# Designing a minibinder for a DUF4325 domain-containing protein

Our target is a DUF4325 domain-containing protein from a Chloroflexota bacterium.

Target sequence: MDIALQAEPLYKDGSRSAGAQFAARLMAYLSESPDNRVVIDFSGVRTLGTGFADEAFGRLFLRLGAATFLSQLTFSNATRTVAASIDRAITMRVDSGASPEQFNNKVDS

Starting binder: ISAAYSMTLKIKFAYELNEIEDYDKAIRQLKGLIEFFKNRDPAVAQYLKDLLAKVKAQKAAAQ

Backbone model:
């Protein structure tokens, strides 16, 4: 499945709720089979709204699991700024998750 | 753990966007990440092994 993000109505909406709906669509498809693949084309996308990125990718990473997210999603034509936004959204969700395995995840002296 | 996921994502993005600058460094980082995830998230470790093979192939093609 190929998604041109710039043309995607949920991206054009850009709200946190739209991000959550986008993630739900990806989750449904990617969870059906390990053979399902999504390529997201970021051509023409200069920025991601913080709330949209958090719900579309940050929360999706947690819900899908890291291996499924990494292996079944491909990002094309992303700028360094957009890639950084996705990275930040994921790391914030991983850091703020209440997972027992991560309850001292931040390095403190 | 989040730093290891972040490094994994950075290498994934660099590979997919054809932006790896220093292949030997990327290979060293991938080997370290594989060891880190081996007993923490074996499915991610397997993804990283597959990515390592792809990065090595891309390096060979660039020679």
């Amino acid at each position: 499945m190929d998604i041109a993000l710039q043309a995607e109505p949920l991206y054009k909406d850009g709200s946190r709720s739209a991000g959550a709906q986008f993630a739900a669509r990806l989750m449904a498809y990617l969870s059906e089979s390990p053979d399902n693949r999504v390529v997201i084309d970021f051509s023409g996308v200069r920025t991601l709204g913080t709330g949209f990125a958090d719900e579309a990718f940050g929360r999706l990473f947690l819900r899908l699991g890291a291996a499924t997210f990494l292996s079944q999603l491909t990002f094309s034509n992303a700028t360094r700024t957009v890639a950084a936004s996705i990275d930040r959204a994921i790391t914030m969700r991983v850091d703020s998750g209440a997972s027992p395995e991560q309850f001292n995840n931040k390095v403190d002296s | 753990i989040s730093a290891a996921y972040s490094m994994t994502l950075k290498i994934k993005f660099a590979y997919e966007l054809n932006e790896i600058e220093d292949y030997d460094k990327a290979i060293r980082q991938l080997k370290g990440l594989i060891e880190f995830f081996k007993n923490r998230d074996p499915a991610v470790a397997q993804y990283l092994k597959d990515l390592l093979a792809k990065v090595k192939a891309q390096k060979a093609a660039a020679q």

Everything we say about structures and binding comes from computation, and none of it has been measured.

## Step 1: I1T/E16Y

Basically, I1T/E16Y pushes predicted binding far downward from the starting binder, our first template. The variant cannot be placed reliably on the target. In the template, binder I1 has no stable partner, while E16 rests against target T74 and hydrogen-bonds to the backbone of F75. A bulky tyrosine may not reproduce that fit. We keep the template.

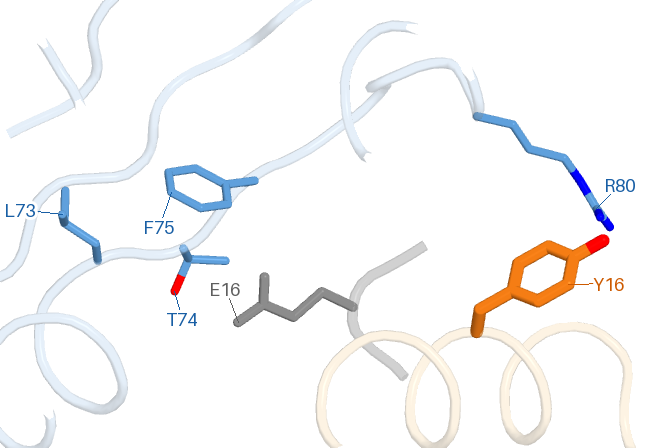
E16Y laid onto the earlier design's pose near target L73, T74, F75 and R80, with the old side chain gray, the new one orange and target residues blue. Only one of the repeated predictions is pictured each time, with dashes for its possible hydrogen bonds; some don't hold up in repeat predictions, and the text doesn't count them.

## Step 2: L9F/E16R

It seems that L9F/E16R, when placed in the template, is very unfavorable to predicted binding. Again, no dependable pose emerges. Binder L9 normally sits against target L70 and I90, where a rigid ring might crowd it, and arginine reverses the charge at position 16. Both pairs so far remove E16, which makes us suspect it matters, without proving so.

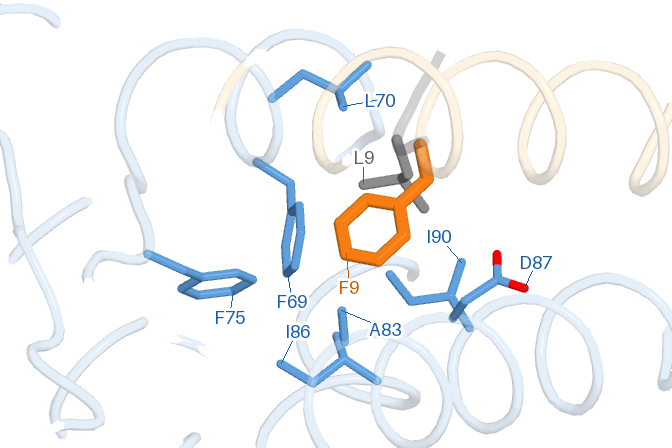
L9F among target F69, L70, F75, A83, I86, D87 and I90.

## Step 3: T8I/V44L

T8I/V44L is expected to leave binding about as is. On the binder's first helix, I8 touches target L70 just as threonine did. On its third helix, L44 keeps valine's contact with target A66 and A67 but loses L70. These greasy side chains appear to be tolerated, and the template stays.

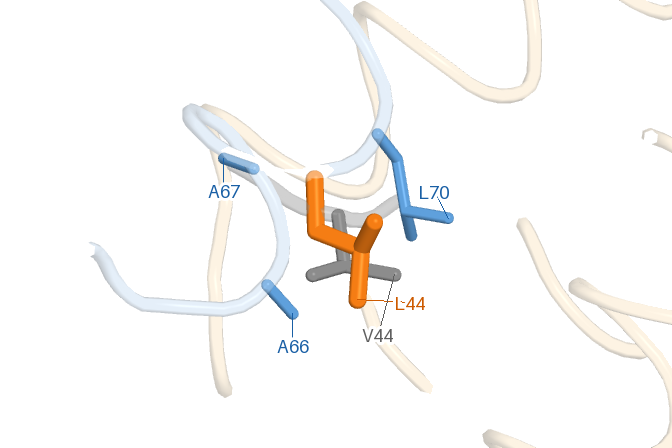
V44L beside target A66, A67 and L70.

## Step 4: L17I/A43I

Basically, L17I/A43I sends modelled binding downward. Binder L17 lies along the target's S76, N77 and A78, whereas isoleucine, which branches closer to the backbone, reaches only A78. Binder I43 meets target A67 more fully than alanine did. Elsewhere, binder L9 gains target F69 and Y5 loses V94. The losses presumably outweigh the gains, and we move on without this pair.

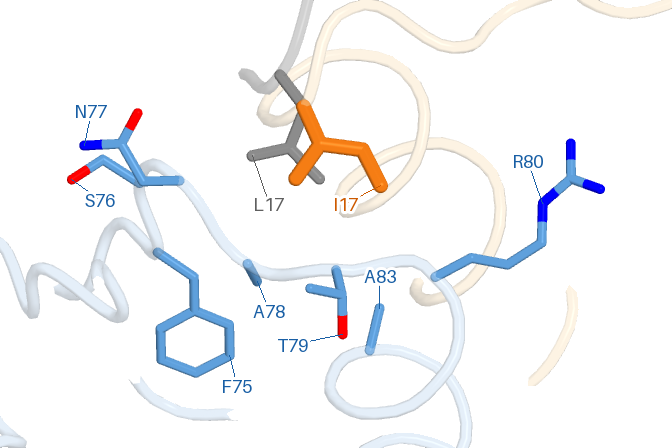
L17I beside the target stretch from F75 to R80, along with A83.

## Step 5: A43T/V44Q

It seems that A43T/V44Q is unfavorable to computed binding. Binder T43 settles against target A67, and Q44 hydrogen-bonds to that residue's backbone. But valine's nonpolar contact with target A66, A67 and L70 disappears, and binder T8 also leaves L70. A hydrogen bond may be poor compensation on such a greasy patch. Neither swap is kept.

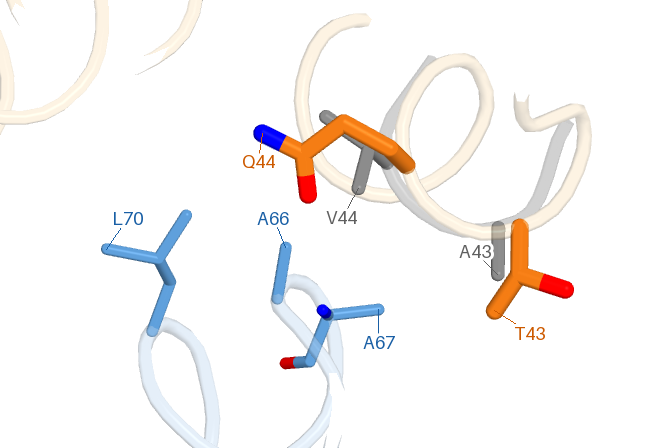
V44Q and A43T facing target A66, A67 and L70.

## Step 6: T8I/L17Q

T8I/L17Q is expected to improve binding. Binder I8 stays against target L70, although L9 and V44 lose it, and binder S2 gains target T91. Now look at position 17. Glutamine still lies against target S76 and A78, and it adds hydrogen bonds to the backbone of F75, N77 and A78.

An amide can both donate and accept hydrogen bonds, which suits exposed backbone where a strand turns into a loop. That is a plausible source of the gain, though the swaps arrive together. This variant becomes the template.

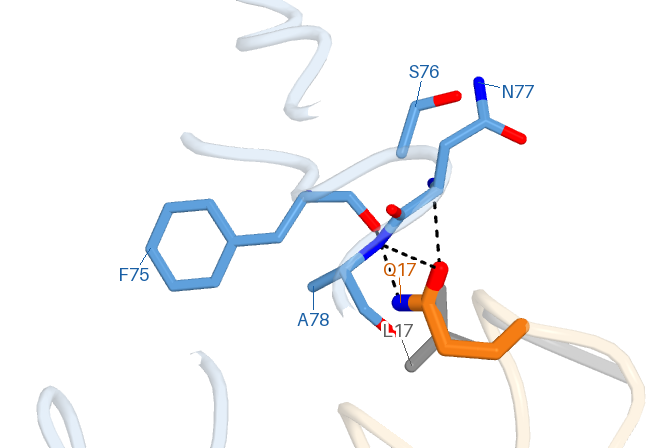
L17Q alongside target F75, S76, N77 and A78.

## Step 7: I1N/R40E

Basically, I1N/R40E pushes predicted binding sharply upward. Both positions lie in binder loops. N1 only grazes target V94, as isoleucine did, and residue 40 has no lasting partner on the target before or after. The contacts don't explain this result. An effect on the binder's own fold or charge is conceivable, but we cannot credit either swap alone. Both enter the template.

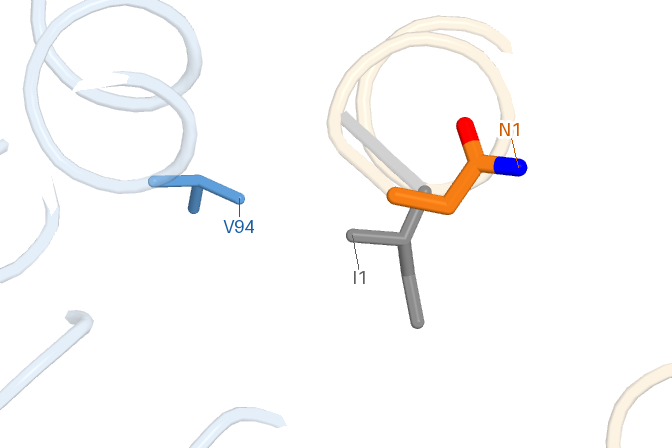
I1N near target V94.

## Step 8: E16S/Q17W

It seems that E16S/Q17W, when placed in the template, is unfavorable to modelled binding. The short serine merely brushes target F75, giving up glutamate's hydrogen bond and its contact with T74. Tryptophan spreads across target A78, R80 and A83, but retains a backbone hydrogen bond only to A78.

Binder E19 takes over from E21 in the salt bridge to target R80, F13 gains target A78, and K12 loosens against target L70. Extra bulk apparently does not replace the backbone bonds, so the template stands.

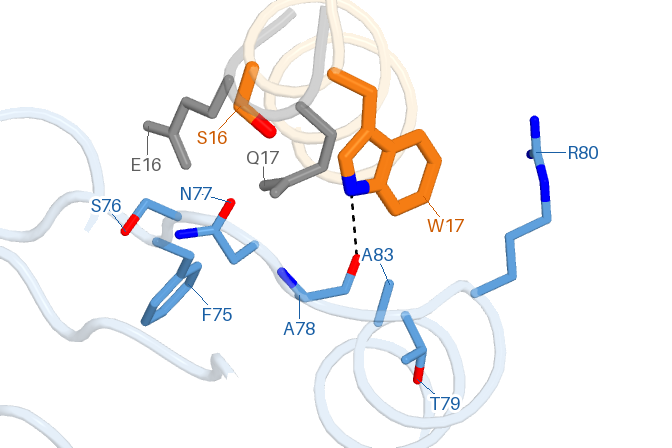
Q17W and E16S beside target F75 through R80, along with A83.

## Step 9: K10N/Q17L

K10N/Q17L is expected to weaken binding. Binder K10 forms a salt bridge with target D87, which the shorter, neutral asparagine hardly reaches. Restoring leucine at 17 preserves contact with the target loop but removes the backbone hydrogen bonds. Either loss could account for the drop, and we retain K10 and Q17.

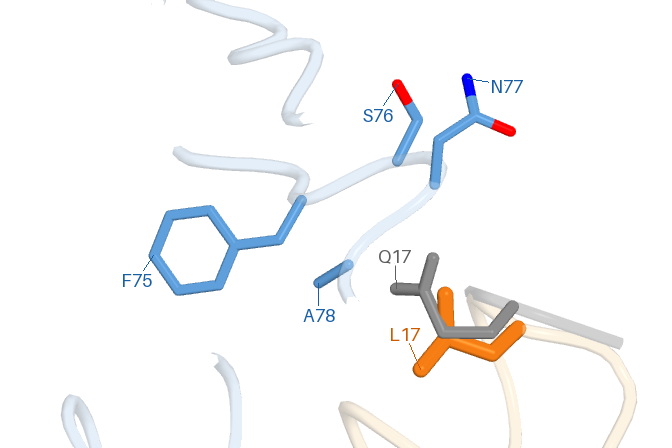
Q17L next to target F75, S76, N77 and A78.

## Step 10: I8L/F13W

Basically, I8L/F13W drives computed binding far downward. Binder L8 still meets target L70, and L9 and V44 regain it. W13 keeps phenylalanine's partners, target F75, A83 and I86, and extends to D87. Yet binder E16 loses its hydrogen bond to the target's F75 backbone. Perhaps the larger ring nudges its neighbors out of place. We leave both swaps behind.

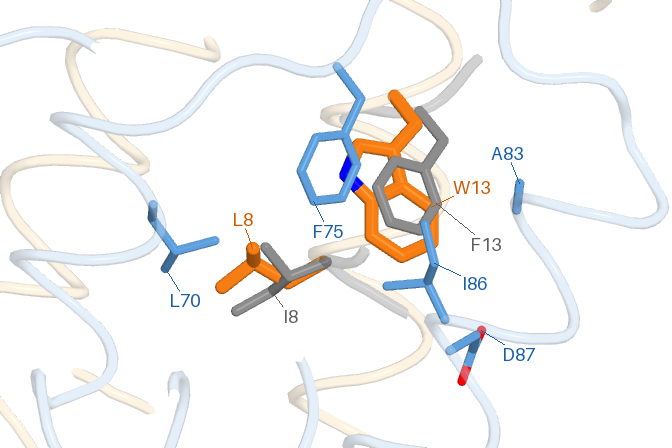
F13W and I8L with target L70, F75, A83, I86 and D87.

## Step 11: N1W/S2H

It seems that N1W/S2H is strongly unfavorable to predicted binding. Binder W1 skims target K106 instead of V94. Histidine preserves serine's hydrogen bond to target D95 and its contact with T91, but leans on D95 and loses V94. Large rings may fit poorly at this end of the helix, although such modest contact changes hardly explain so big a fall. The template holds.

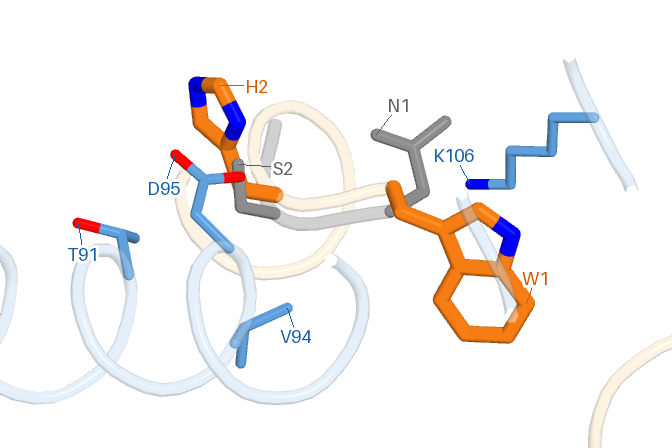
S2H and N1W near target T91, V94, D95 and K106.

## Step 12: I8W/E21D

I8W/E21D is expected to weaken binding greatly, and the variant has no trustworthy pose. In the template, binder I8 touches target L70 and E21 forms a salt bridge with target R80. Tryptophan could be too large for the first site, or aspartate too short for the second. We adopt neither.

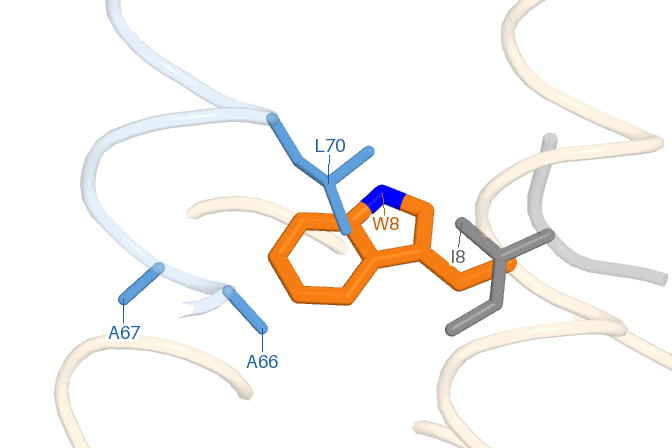
I8W near target A66, A67 and L70.

## Step 13: K12L/E19D

Basically, K12L/E19D moves predicted binding downward. Binder K12 lays its chain against target L70 and hydrogen-bonds to the backbone of L70 and L73. Leucine cannot make those bonds and scarcely reaches L70. Binder E16 and Q17 also lose their bonds to target F75, and E16 leaves T74.

Binder D19 does gain a salt bridge with target R80, and F13 picks up target A78, but that seems insufficient. Lysine may help hold this whole stretch in position. The template is unchanged.

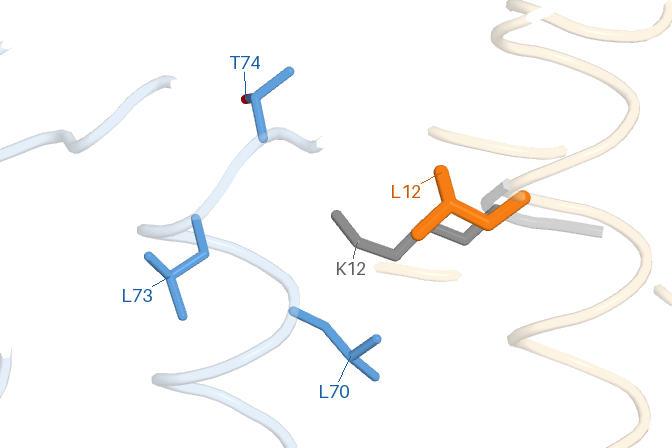
K12L beside target L70, L73 and T74.

## Step 14: S2N/Y5M

It seems that S2N/Y5M is unfavorable to modelled binding. Binder N2 rests against target D95 without serine's hydrogen bond, and loses T91 and V94. Methionine keeps target F61 and A66 but misses V94, which the broad tyrosine ring also covers. Both swaps withdraw from V94, a possible reason for the decline, so we keep the template.

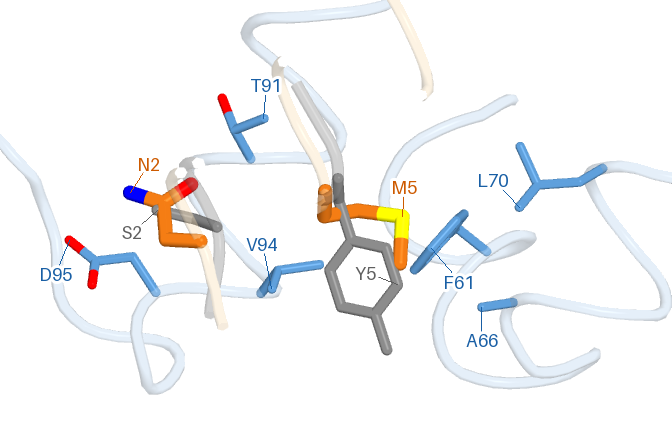
Y5M and S2N among target F61, A66, L70, T91, V94 and D95.

## Step 15: F13Y/E19K

F13Y/E19K is expected to weaken binding substantially. Binder Y13 keeps target F75 and A83 but loses I86, perhaps because its hydroxyl sits badly in a nonpolar site. Binder K19 loses glutamate's faint contact with target R80, whose charge it now shares.

Binder L9 regains target L70, but K10 loses its salt bridge to target D87, and Q17 lets go of target F75 and S76. We discard the pair.

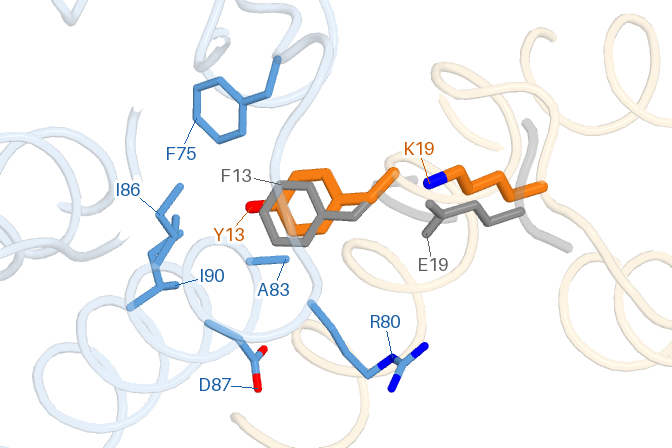
F13Y and E19K with target F75, R80, A83, I86, D87 and I90.

## Step 16: F13W/A43K

Basically, F13W/A43K pushes predicted binding downward. Binder K43 only grazes target A67, as alanine did. W13 again reaches target D87, and binder E16 again loses its bond to target F75. This time binder Q17 also loses target A78. Seeing the same disturbance with a different partner swap suggests that tryptophan is too large here. The template stays.

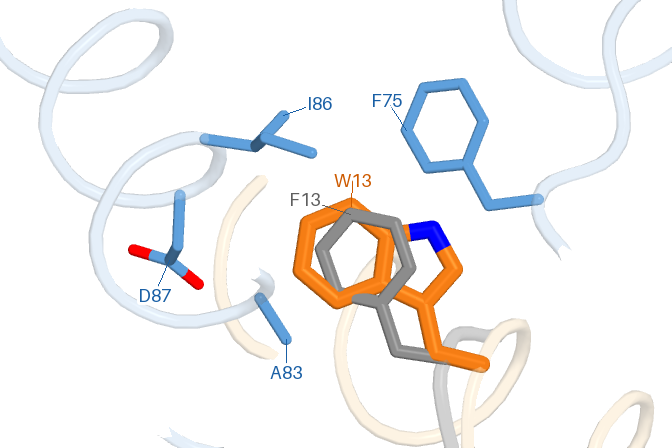
F13W against target F75, A83, I86 and D87.

## What this target wants

Our best design comes from step 7 and carries I1N/T8I/L17Q/R40E. It has a confidently modelled interface and is predicted to bind far better than the starting binder.

Final sequence: NSAAYSMILKIKFAYEQNEIEDYDKAIRQLKGLIEFFKNEDPAVAQYLKDLLAKVKAQKAAAQ

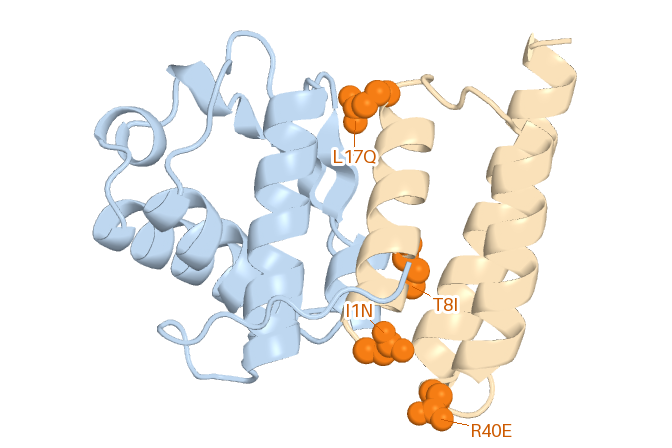
The whole final complex, with the target pale blue, the binder pale orange and side chains that differ from the start as orange spheres.

The predictions favor a first helix with well-fitted nonpolar contacts: binder Y5 against target F61, A66 and V94, I8 against L70, L9 against I90, and F13 against F75, A83 and I86. From the third helix, a modest aliphatic residue at 44 covers target A66 and A67, while Y47 meets L70 and S71.

They also favor long polar side chains that reach the target's backbone: binder K12 to L70 and L73, E16 to F75, and Q17 to F75, N77 and A78. Around these, binder S2 hydrogen-bonds to target D95, S6 and K10 engage D87, and E21 pairs with R80. Binder N1 and E40 are favored as a pair, for reasons the interface does not reveal.

The predictions argue against enlarging the ring at binder position 13, putting bulky aromatics at 1, 8 or 9, making 44 polar, or trading backbone hydrogen bonds for extra bulk. Because every swap came with a partner, these preferences remain inferences.